Fitting an antibody to a charged surface of RidA

A surface rich in charged and amide side chains is already well solvated, so a binder must offer each group it buries something as good as the water it displaces. That was the problem on the enamine deaminase RidA from Pseudomonadota, where the site mixed such groups with a few aliphatic ones across helices and loops.

The target sequence was: MKHILPAGWARPKGYSNGIIAKGEVFFIAGVVGWNNDEVFESDNLVDQFRQALLNIRAILEAGNAGPEHITRMTWYVTEMDGYRTQLPEFGAIYKEIIGKNFPVMACVGVTALVERQAKIEIEVTAVL

The starting antibody Fv was: VH: QVQLQESGPGLVKPSQTLSLTCSFSGFSLSRSSYGIGWIRQPSGKGLEWLAYIEYDDDKYYNPSLKSRLTISKDTSKNQVSLKITSVTAADTAVYFCARKQNFAFHYWGQGTLVTVSS VL: DIQMTQSTSSLSASVGDRVTITCRASQRVFWVVAWYQQKPGKAVKLLIYYTKILYSGVPSRFSGSGSGTDYTLTISSLQQEDFATYFCQQRYKFRYTFGQGTKLEIK

Co-folded model of the target and the binder:
Amino acid sequence: MKHILPAGWARPKGYSNGIIAKGEVFFIAGVVGWNNDEVFESDNLVDQFRQALLNIRAILEAGNAGPEHITRMTWYVTEMDGYRTQLPEFGAIYKEIIGKNFPVMACVGVTALVERQAKIEIEVTAVL
Amino acid sequence: QVQLQESGPGLVKPSQTLSLTCSFSGFSLSRSSYGIGWIRQPSGKGLEWLAYIEYDDDKYYNPSLKSRLTISKDTSKNQVSLKITSVTAADTAVYFCARKQNFAFHYWGQGTLVTVSS
Amino acid sequence: DIQMTQSTSSLSASVGDRVTITCRASQRVFWVVAWYQQKPGKAVKLLIYYTKILYSGVPSRFSGSGSGTDYTLTISSLQQEDFATYFCQQRYKFRYTFGQGTKLEIK
Repeated sequence: MKHILPAGWARPKGYSNGIIAKGEVFFIAGVVGWNNDEVFESDNLVDQFRQALLNIRAILEAGNAGPEHITRMTWYVTEMDGYRTQLPEFGAIYKEIIGKNFPVMACVGVTALVERQAKIEIEVTAVL
Repeated sequence: QVQLQESGPGLVKPSQTLSLTCSFSGFSLSRSSYGIGWIRQPSGKGLEWLAYIEYDDDKYYNPSLKSRLTISKDTSKNQVSLKITSVTAADTAVYFCARKQNFAFHYWGQGTLVTVSS
Repeated sequence: DIQMTQSTSSLSASVGDRVTITCRASQRVFWVVAWYQQKPGKAVKLLIYYTKILYSGVPSRFSGSGSGTDYTLTISSLQQEDFATYFCQQRYKFRYTFGQGTKLEIK
């Protein structure tokens, strides 16, 4: 995959402005921070973020893919101030679970998620 | 076929540096999910993780031993090395290398015994 | 740091028995739990990772479960080749911790 940065633009911090990729497209549904029995073990946003990324890693492995194949992530959060005030902790968890893989990204606040206990949902597309 | 094989000195005197090599074949460290870790097991005891090195040369150490450990890789030789300085009898163990994947160790070497004795 | 405690160090059982081995973490480990089998003179083998995912080539009589701090490995019908020592393992913040092991012996 090829990471795209327009000439003269500042380098993005922890993401890519654009990616050109060729291969098999692996679409991953919106993933919430529940365990393998679909039970939320924590109401904490940071704990749910960690669990959601781990669930994404499990889905990638089932498709014979790794975090290096991720091209796009979209984060839907219900508590945007919780995200903004804890950026270093989110960054540390991302590095721990996804590593130094910086897909194109969006993070947006939403009023609600379908799962009532969910505080974050993450949608991923990978290319193999 | 994924294979890992440890090599080491067998016998090391106290206060010396223990050097171990993991030679691997059947894969490369090109995937970001892959790494090589070192685990040891004293006779009749449990498993203790020592260190691992990632494909991109990031290194992580057991904090209780960090000051004595150095892990490195030679990608051209498909080898990962571990050094343990200032060894004592407590460092007598079987030493394993293993490929890390999905937060677990998927493939293990057979292990190499290192005895620290005067 | 997170400790993994296998409260039973040794278990006796007969071929055909259902056996459960437990592991307790000192804090939440987010289902990042693996199980390993070790026999004398043999390489360590991964059985299960992510609490429930059976590693390739592992017999279906092995299963895992758990949540929060409490995790289990179950052997549904014990076979002669299953007498071994079993270890749980967690990973959190780049650090790996193993349980002390549970030795499964023939009764």

All structures and changes in binding described here were computed, not measured. Binder residues carry the prefix VH or VL and are numbered sequentially along each chain, not by an antibody scheme; residues without a prefix belong to the target. Each step made one mutation in the reference, the best design up to that point.

The first step was VL F30Y, in CDR-L1. The phenylalanine lay against the helical residues D47, R50 and Q51, and its backbone hydrogen-bonded to Q51. On this mutation, predicted binding suffered. The tyrosine hydrogen-bonded to D47 and stayed against D47 and R50 but lost Q51, while VL Y49 gained a hydrogen bond to E61. Accommodating the hydroxyl probably cost more than its new bond returned.

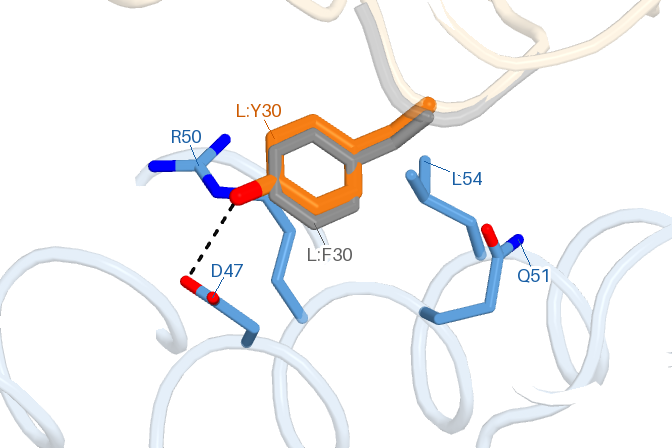
VL F30Y is shown with the old side chain in gray, the new one in orange, and target residues D47, R50, Q51 and L54 in blue. Here and below, any dashes link polar atoms that lie close in one sampled model; some don't hold up in repeat predictions, and the text doesn't count them.

VH D58A removed a CDR-H2 carboxylate that formed a salt bridge with K100, on a target loop. Given this mutation, the model expected greatly diminished binding. The variant could not be placed reliably on the target, so there were no new contacts to examine. Losing the charge partner of the lysine was a plausible cause, though a change in the binder's loop could not be excluded.

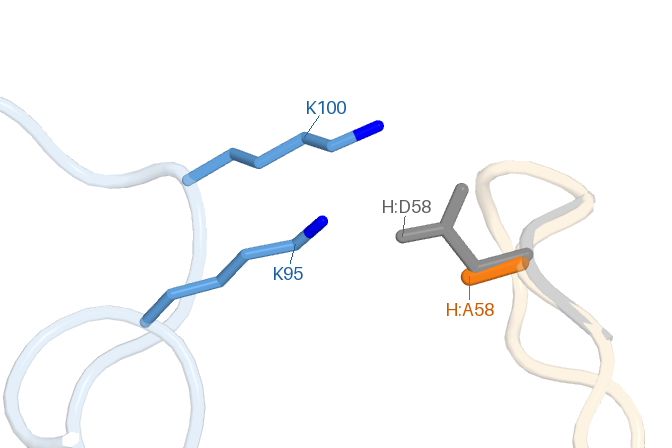
VH D58A is laid onto the earlier design's pose, beside target residues K95 and K100.

VL R28K exchanged one cation for another in CDR-L1, where the arginine paired with D47 and hydrogen-bonded to the backbone of E41. When assessed, the variant was predicted to underperform the reference. Lysine kept the bond to E41 but not the salt bridge. VL F30 also lost its contacts with Q51, although VH Q101 gained a hydrogen bond to E61. Positive charge alone seemed insufficient, perhaps because engaging D47 took the reach and breadth of a guanidinium group.

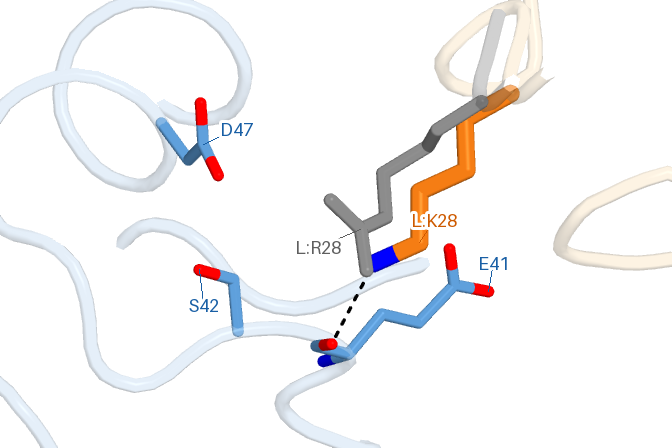
VL R28K is shown with target residues E41, S42 and D47.

VH D56W put an indole in place of another CDR-H2 aspartate that was salt-bridged to K100. Here computed binding suffered severely. The tryptophan rested against K100 and N101. In the other chain, VL K52 gained contact with N36, but VL F30 lost its packing with Q51, as did VL W31 with D37. These distant changes suggested that the bulky ring had disturbed the seating of the whole Fv.

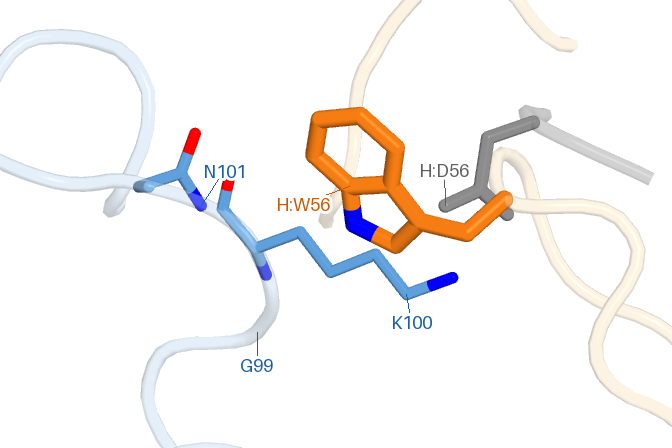
VH D56W is shown with target residues G99, K100 and N101.

VL W31Q replaced a CDR-L1 tryptophan that covered the loop residues N35, N36 and D37 and hydrogen-bonded to E41. With glutamine there, the model expected improved binding. The new residue lay along N35 and N36 and hydrogen-bonded to both the backbone and the side chain of N36. VL K52 also settled against N36, while VL F30 lost its backbone bond to Q51. An amide, able to donate and accept hydrogen bonds, probably suited this polar loop better than a largely nonpolar ring. The variant became the reference.

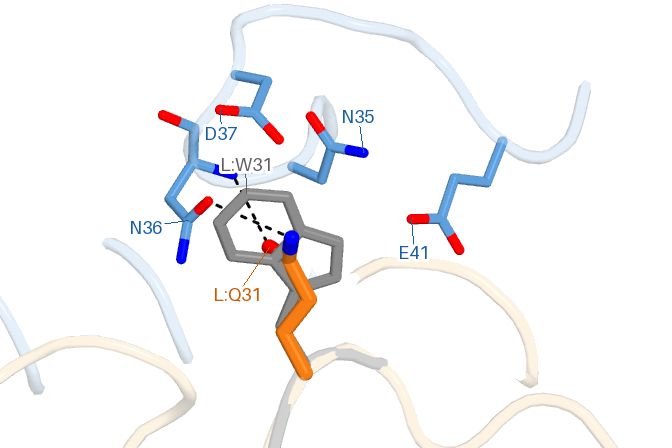
VL W31Q is shown with target residues N35, N36, D37 and E41.

VL K93R altered a CDR-L3 lysine that bonded to E96 through its own backbone. On assessment, the variant was predicted to perform much like the reference, and it was not kept. Arginine preserved the backbone bond and added a salt bridge with E89, but it also came close to the positive charge of R50. The attraction and the repulsion may have cancelled.

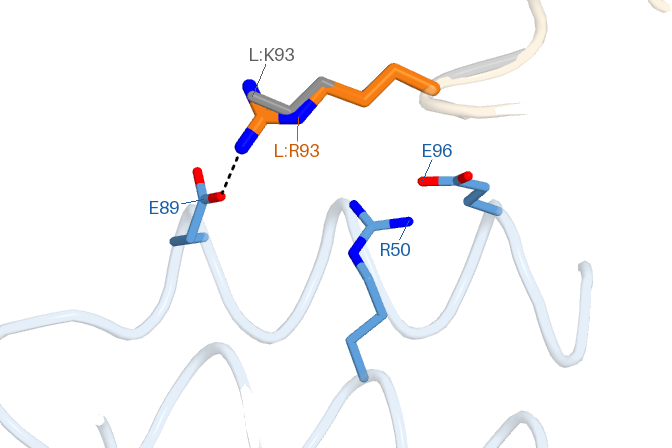
VL K93R is shown with target residues R50, E89 and E96.

VH D56E lengthened an acid paired with K100 by one methylene group. In this case, modelled binding was essentially unaffected, and the reference stood. The glutamate made no persistent contact with the target, while VL F30 regained its backbone bond to Q51 and VL Y50 met N36. Either these gains compensated or this salt bridge was worth little. The earlier penalty for tryptophan therefore seemed to owe more to bulk than to the missing ion pair.

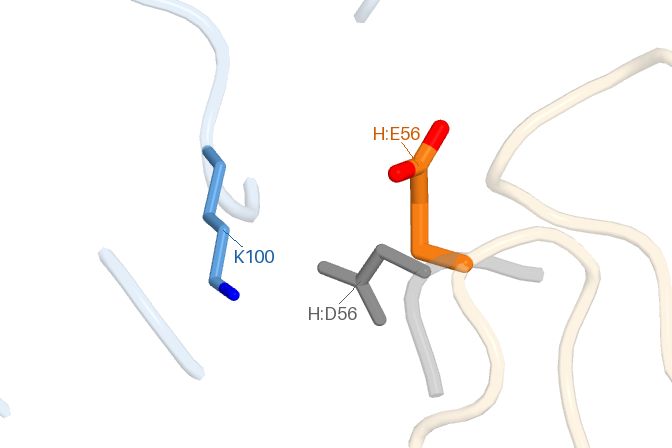
VH D56E is shown with target residue K100.

VL Y50D changed a CDR-L2 tyrosine that, in the reference, lay over L54 and A58 and hydrogen-bonded to Q51, N55 and the backbone of L54 and N55. Given aspartate, the expected binding was sharply diminished. No trustworthy arrangement of the complex emerged. A short, charged side chain presumably could neither cover the aliphatic patch on this helix nor span the polar groups around it.

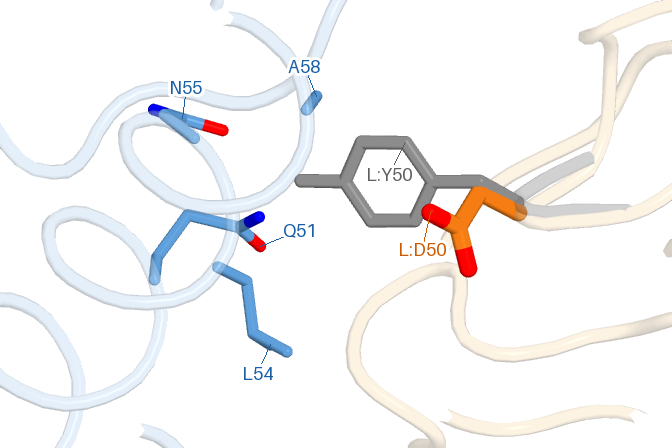
VL Y50D is laid onto the earlier design's pose, beside target residues Q51, L54, N55 and A58.

VH N102S shortened a CDR-H3 asparagine that leaned on E61 and hydrogen-bonded to both R57 and E61. In the calculation, the variant performed about as well as the reference, which was retained. Serine kept only a hydrogen bond to E61. A small polar group apparently sufficed, and the bond to R57 seemed to add little.

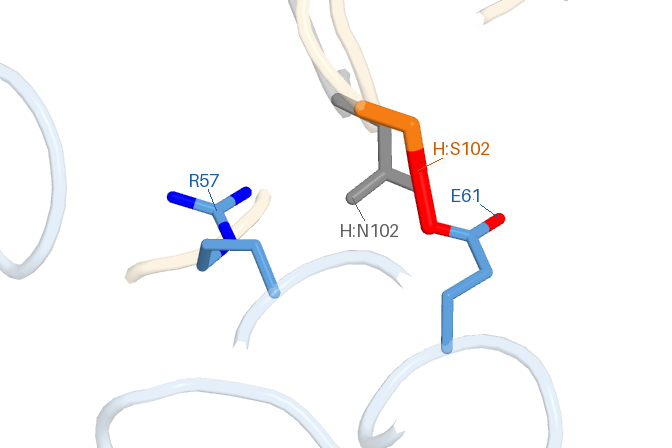
VH N102S is shown with target residues R57 and E61.

VL F94S removed a CDR-L3 phenyl ring that rested on the helical residues K95 and E96. With this mutation, predicted binding improved. The serine only grazed E96, and the new contacts arose elsewhere: VH S32 hydrogen-bonded to N101, VH Q101 to E61, and the backbone of VL F30 to Q51. Meanwhile VH N102 lost its hydrogen bonds to R57 and E61, and VL R91 its salt bridge with E96. Taking a nonpolar ring off charged side chains may have eased their solvation and let the Fv settle differently, although no single contact explained the gain. The reference now carried VL W31Q/F94S.

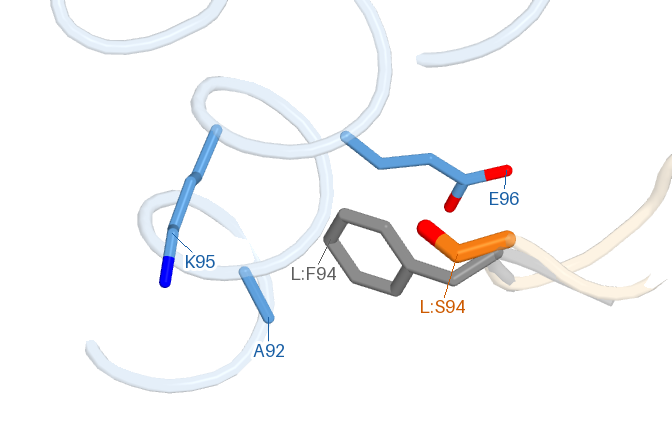
VL F94S is shown with target residues A92, K95 and E96.

VL F30Y was then tried in this new background, where the phenylalanine again touched D47, R50 and Q51 and made its backbone bond to Q51. Given tyrosine, the model expected diminished binding. The ring kept those neighbours, reached L54 and hydrogen-bonded to D47, but the backbone bond was gone. VH N102 regained its bond to E61 and VL R91 its salt bridge, whereas VH S32 lost N101 and VL Y50 lost its packing with N36 and its bond to Q51. In both backgrounds, the hydroxyl seemed to engage D47 at the expense of the surrounding fit.

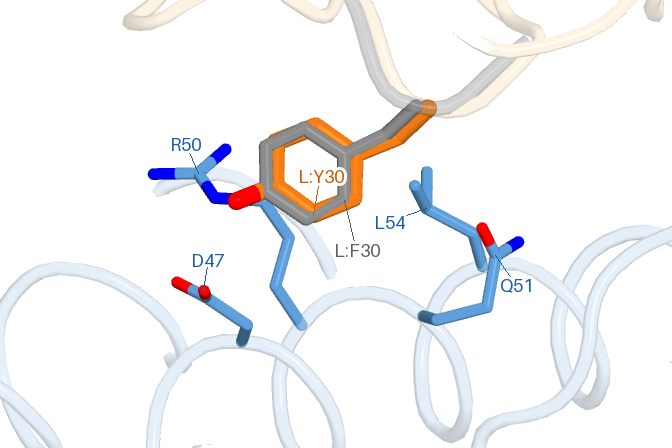
VL F30Y is shown with target residues D47, R50, Q51 and L54.

VL Y50H substituted a smaller aromatic ring for the tyrosine, which by now covered N36, L54 and A58, hydrogen-bonded to Q51 and N55, and bonded to N36 through its backbone. Once assessed, the variant fell short of the reference in predicted binding. Histidine retained only the backbone bond, and VL F30 lost its bond to Q51. Restored links from VH N102 to E61, VL R28 to the E41 backbone and VL R91 to E96 did not make up the difference. As with aspartate, the likely deficit was a ring long enough to cover the helix while reaching its amides.

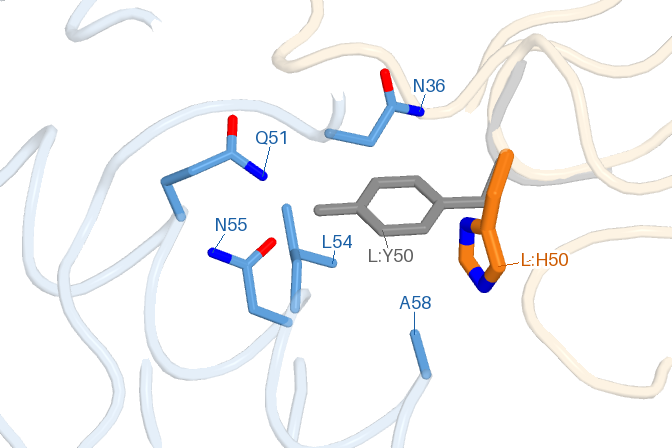
VL Y50H is shown with target residues N36, Q51, L54, N55 and A58.

VL R28Q neutralized the arginine, whose remaining contact in the reference was its salt bridge with D47. On this change, computed binding suffered. Glutamine hydrogen-bonded to E41 instead, and VL R91 recovered its salt bridge with E96. Both lysine and glutamine had thus reached E41 while giving up D47, which pointed to that ion pair as the arginine's main contribution.

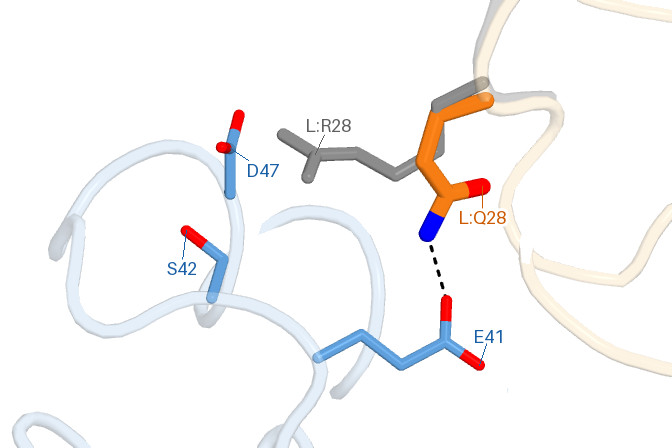
VL R28Q is shown with target residues E41, S42 and D47.

VL I53V trimmed a methyl group from a CDR-L2 isoleucine that only brushed A58. Given valine, the model expected weaker binding. The shorter residue had no lasting contact with the target, and nearby VL Y50 lost its packing with N36 and L54 and its bond to Q51. VL F30 gained contact with L54, and VH N102 and VL Y49 gained hydrogen bonds to E61. The isoleucine may have acted indirectly, by holding the tyrosine in position.

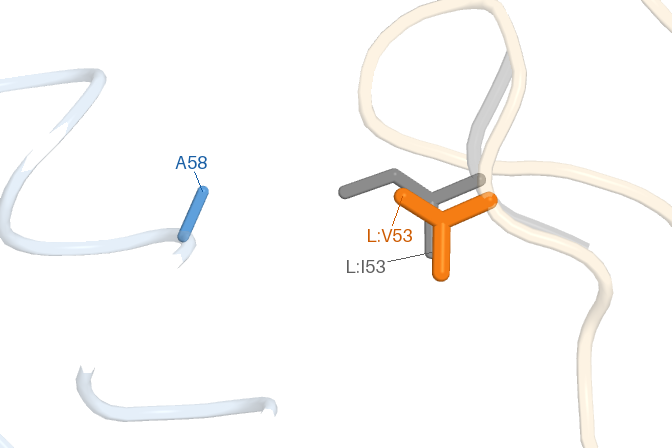
VL I53V is shown with target residue A58.

The best design overall was VL W31Q/F94S, which was predicted to bind far better than the starting Fv and had a confidently modelled interface.

Its sequence was: VH: QVQLQESGPGLVKPSQTLSLTCSFSGFSLSRSSYGIGWIRQPSGKGLEWLAYIEYDDDKYYNPSLKSRLTISKDTSKNQVSLKITSVTAADTAVYFCARKQNFAFHYWGQGTLVTVSS VL: DIQMTQSTSSLSASVGDRVTITCRASQRVFQVVAWYQQKPGKAVKLLIYYTKILYSGVPSRFSGSGSGTDYTLTISSLQQEDFATYFCQQRYKSRYTFGQGTKLEIK

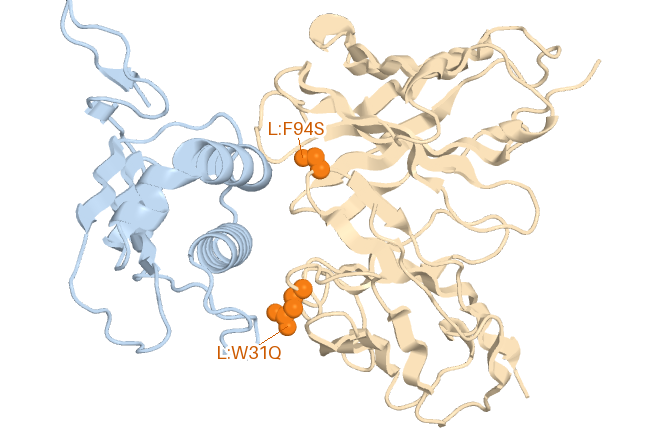
The whole final complex is shown with the target in pale blue, the binder in pale orange, and the side chains of VL W31Q/F94S as orange spheres.

Taken together, the predictions favored aromatic rings on the target's helical face, with polar and charged groups around them. Phenylalanine at VL 30 was preferred against D47, R50 and Q51, and tyrosine at VL 50 over L54 and A58, probably supported by isoleucine at VL 53. VH F103 covered L54, R57 and I97, and VH R31 paired with E68, but neither was tested. The charges that appeared to matter were arginine at VL 28, facing D47, and aspartate at VH 58, facing K95 and K100. Against the polar N35 to D37 loop and the charged K95 and E96, the predictions preferred smaller polar residues to aromatic ones: glutamine at VL 31 and serine at VL 94. They tolerated conservative mutations at VH 56, VH 102 and VL 93. They disfavored a bulky ring at VH 56, an added hydroxyl at VL 30, and the shorter side chains tried at VH 58, VL 28, VL 50 and VL 53.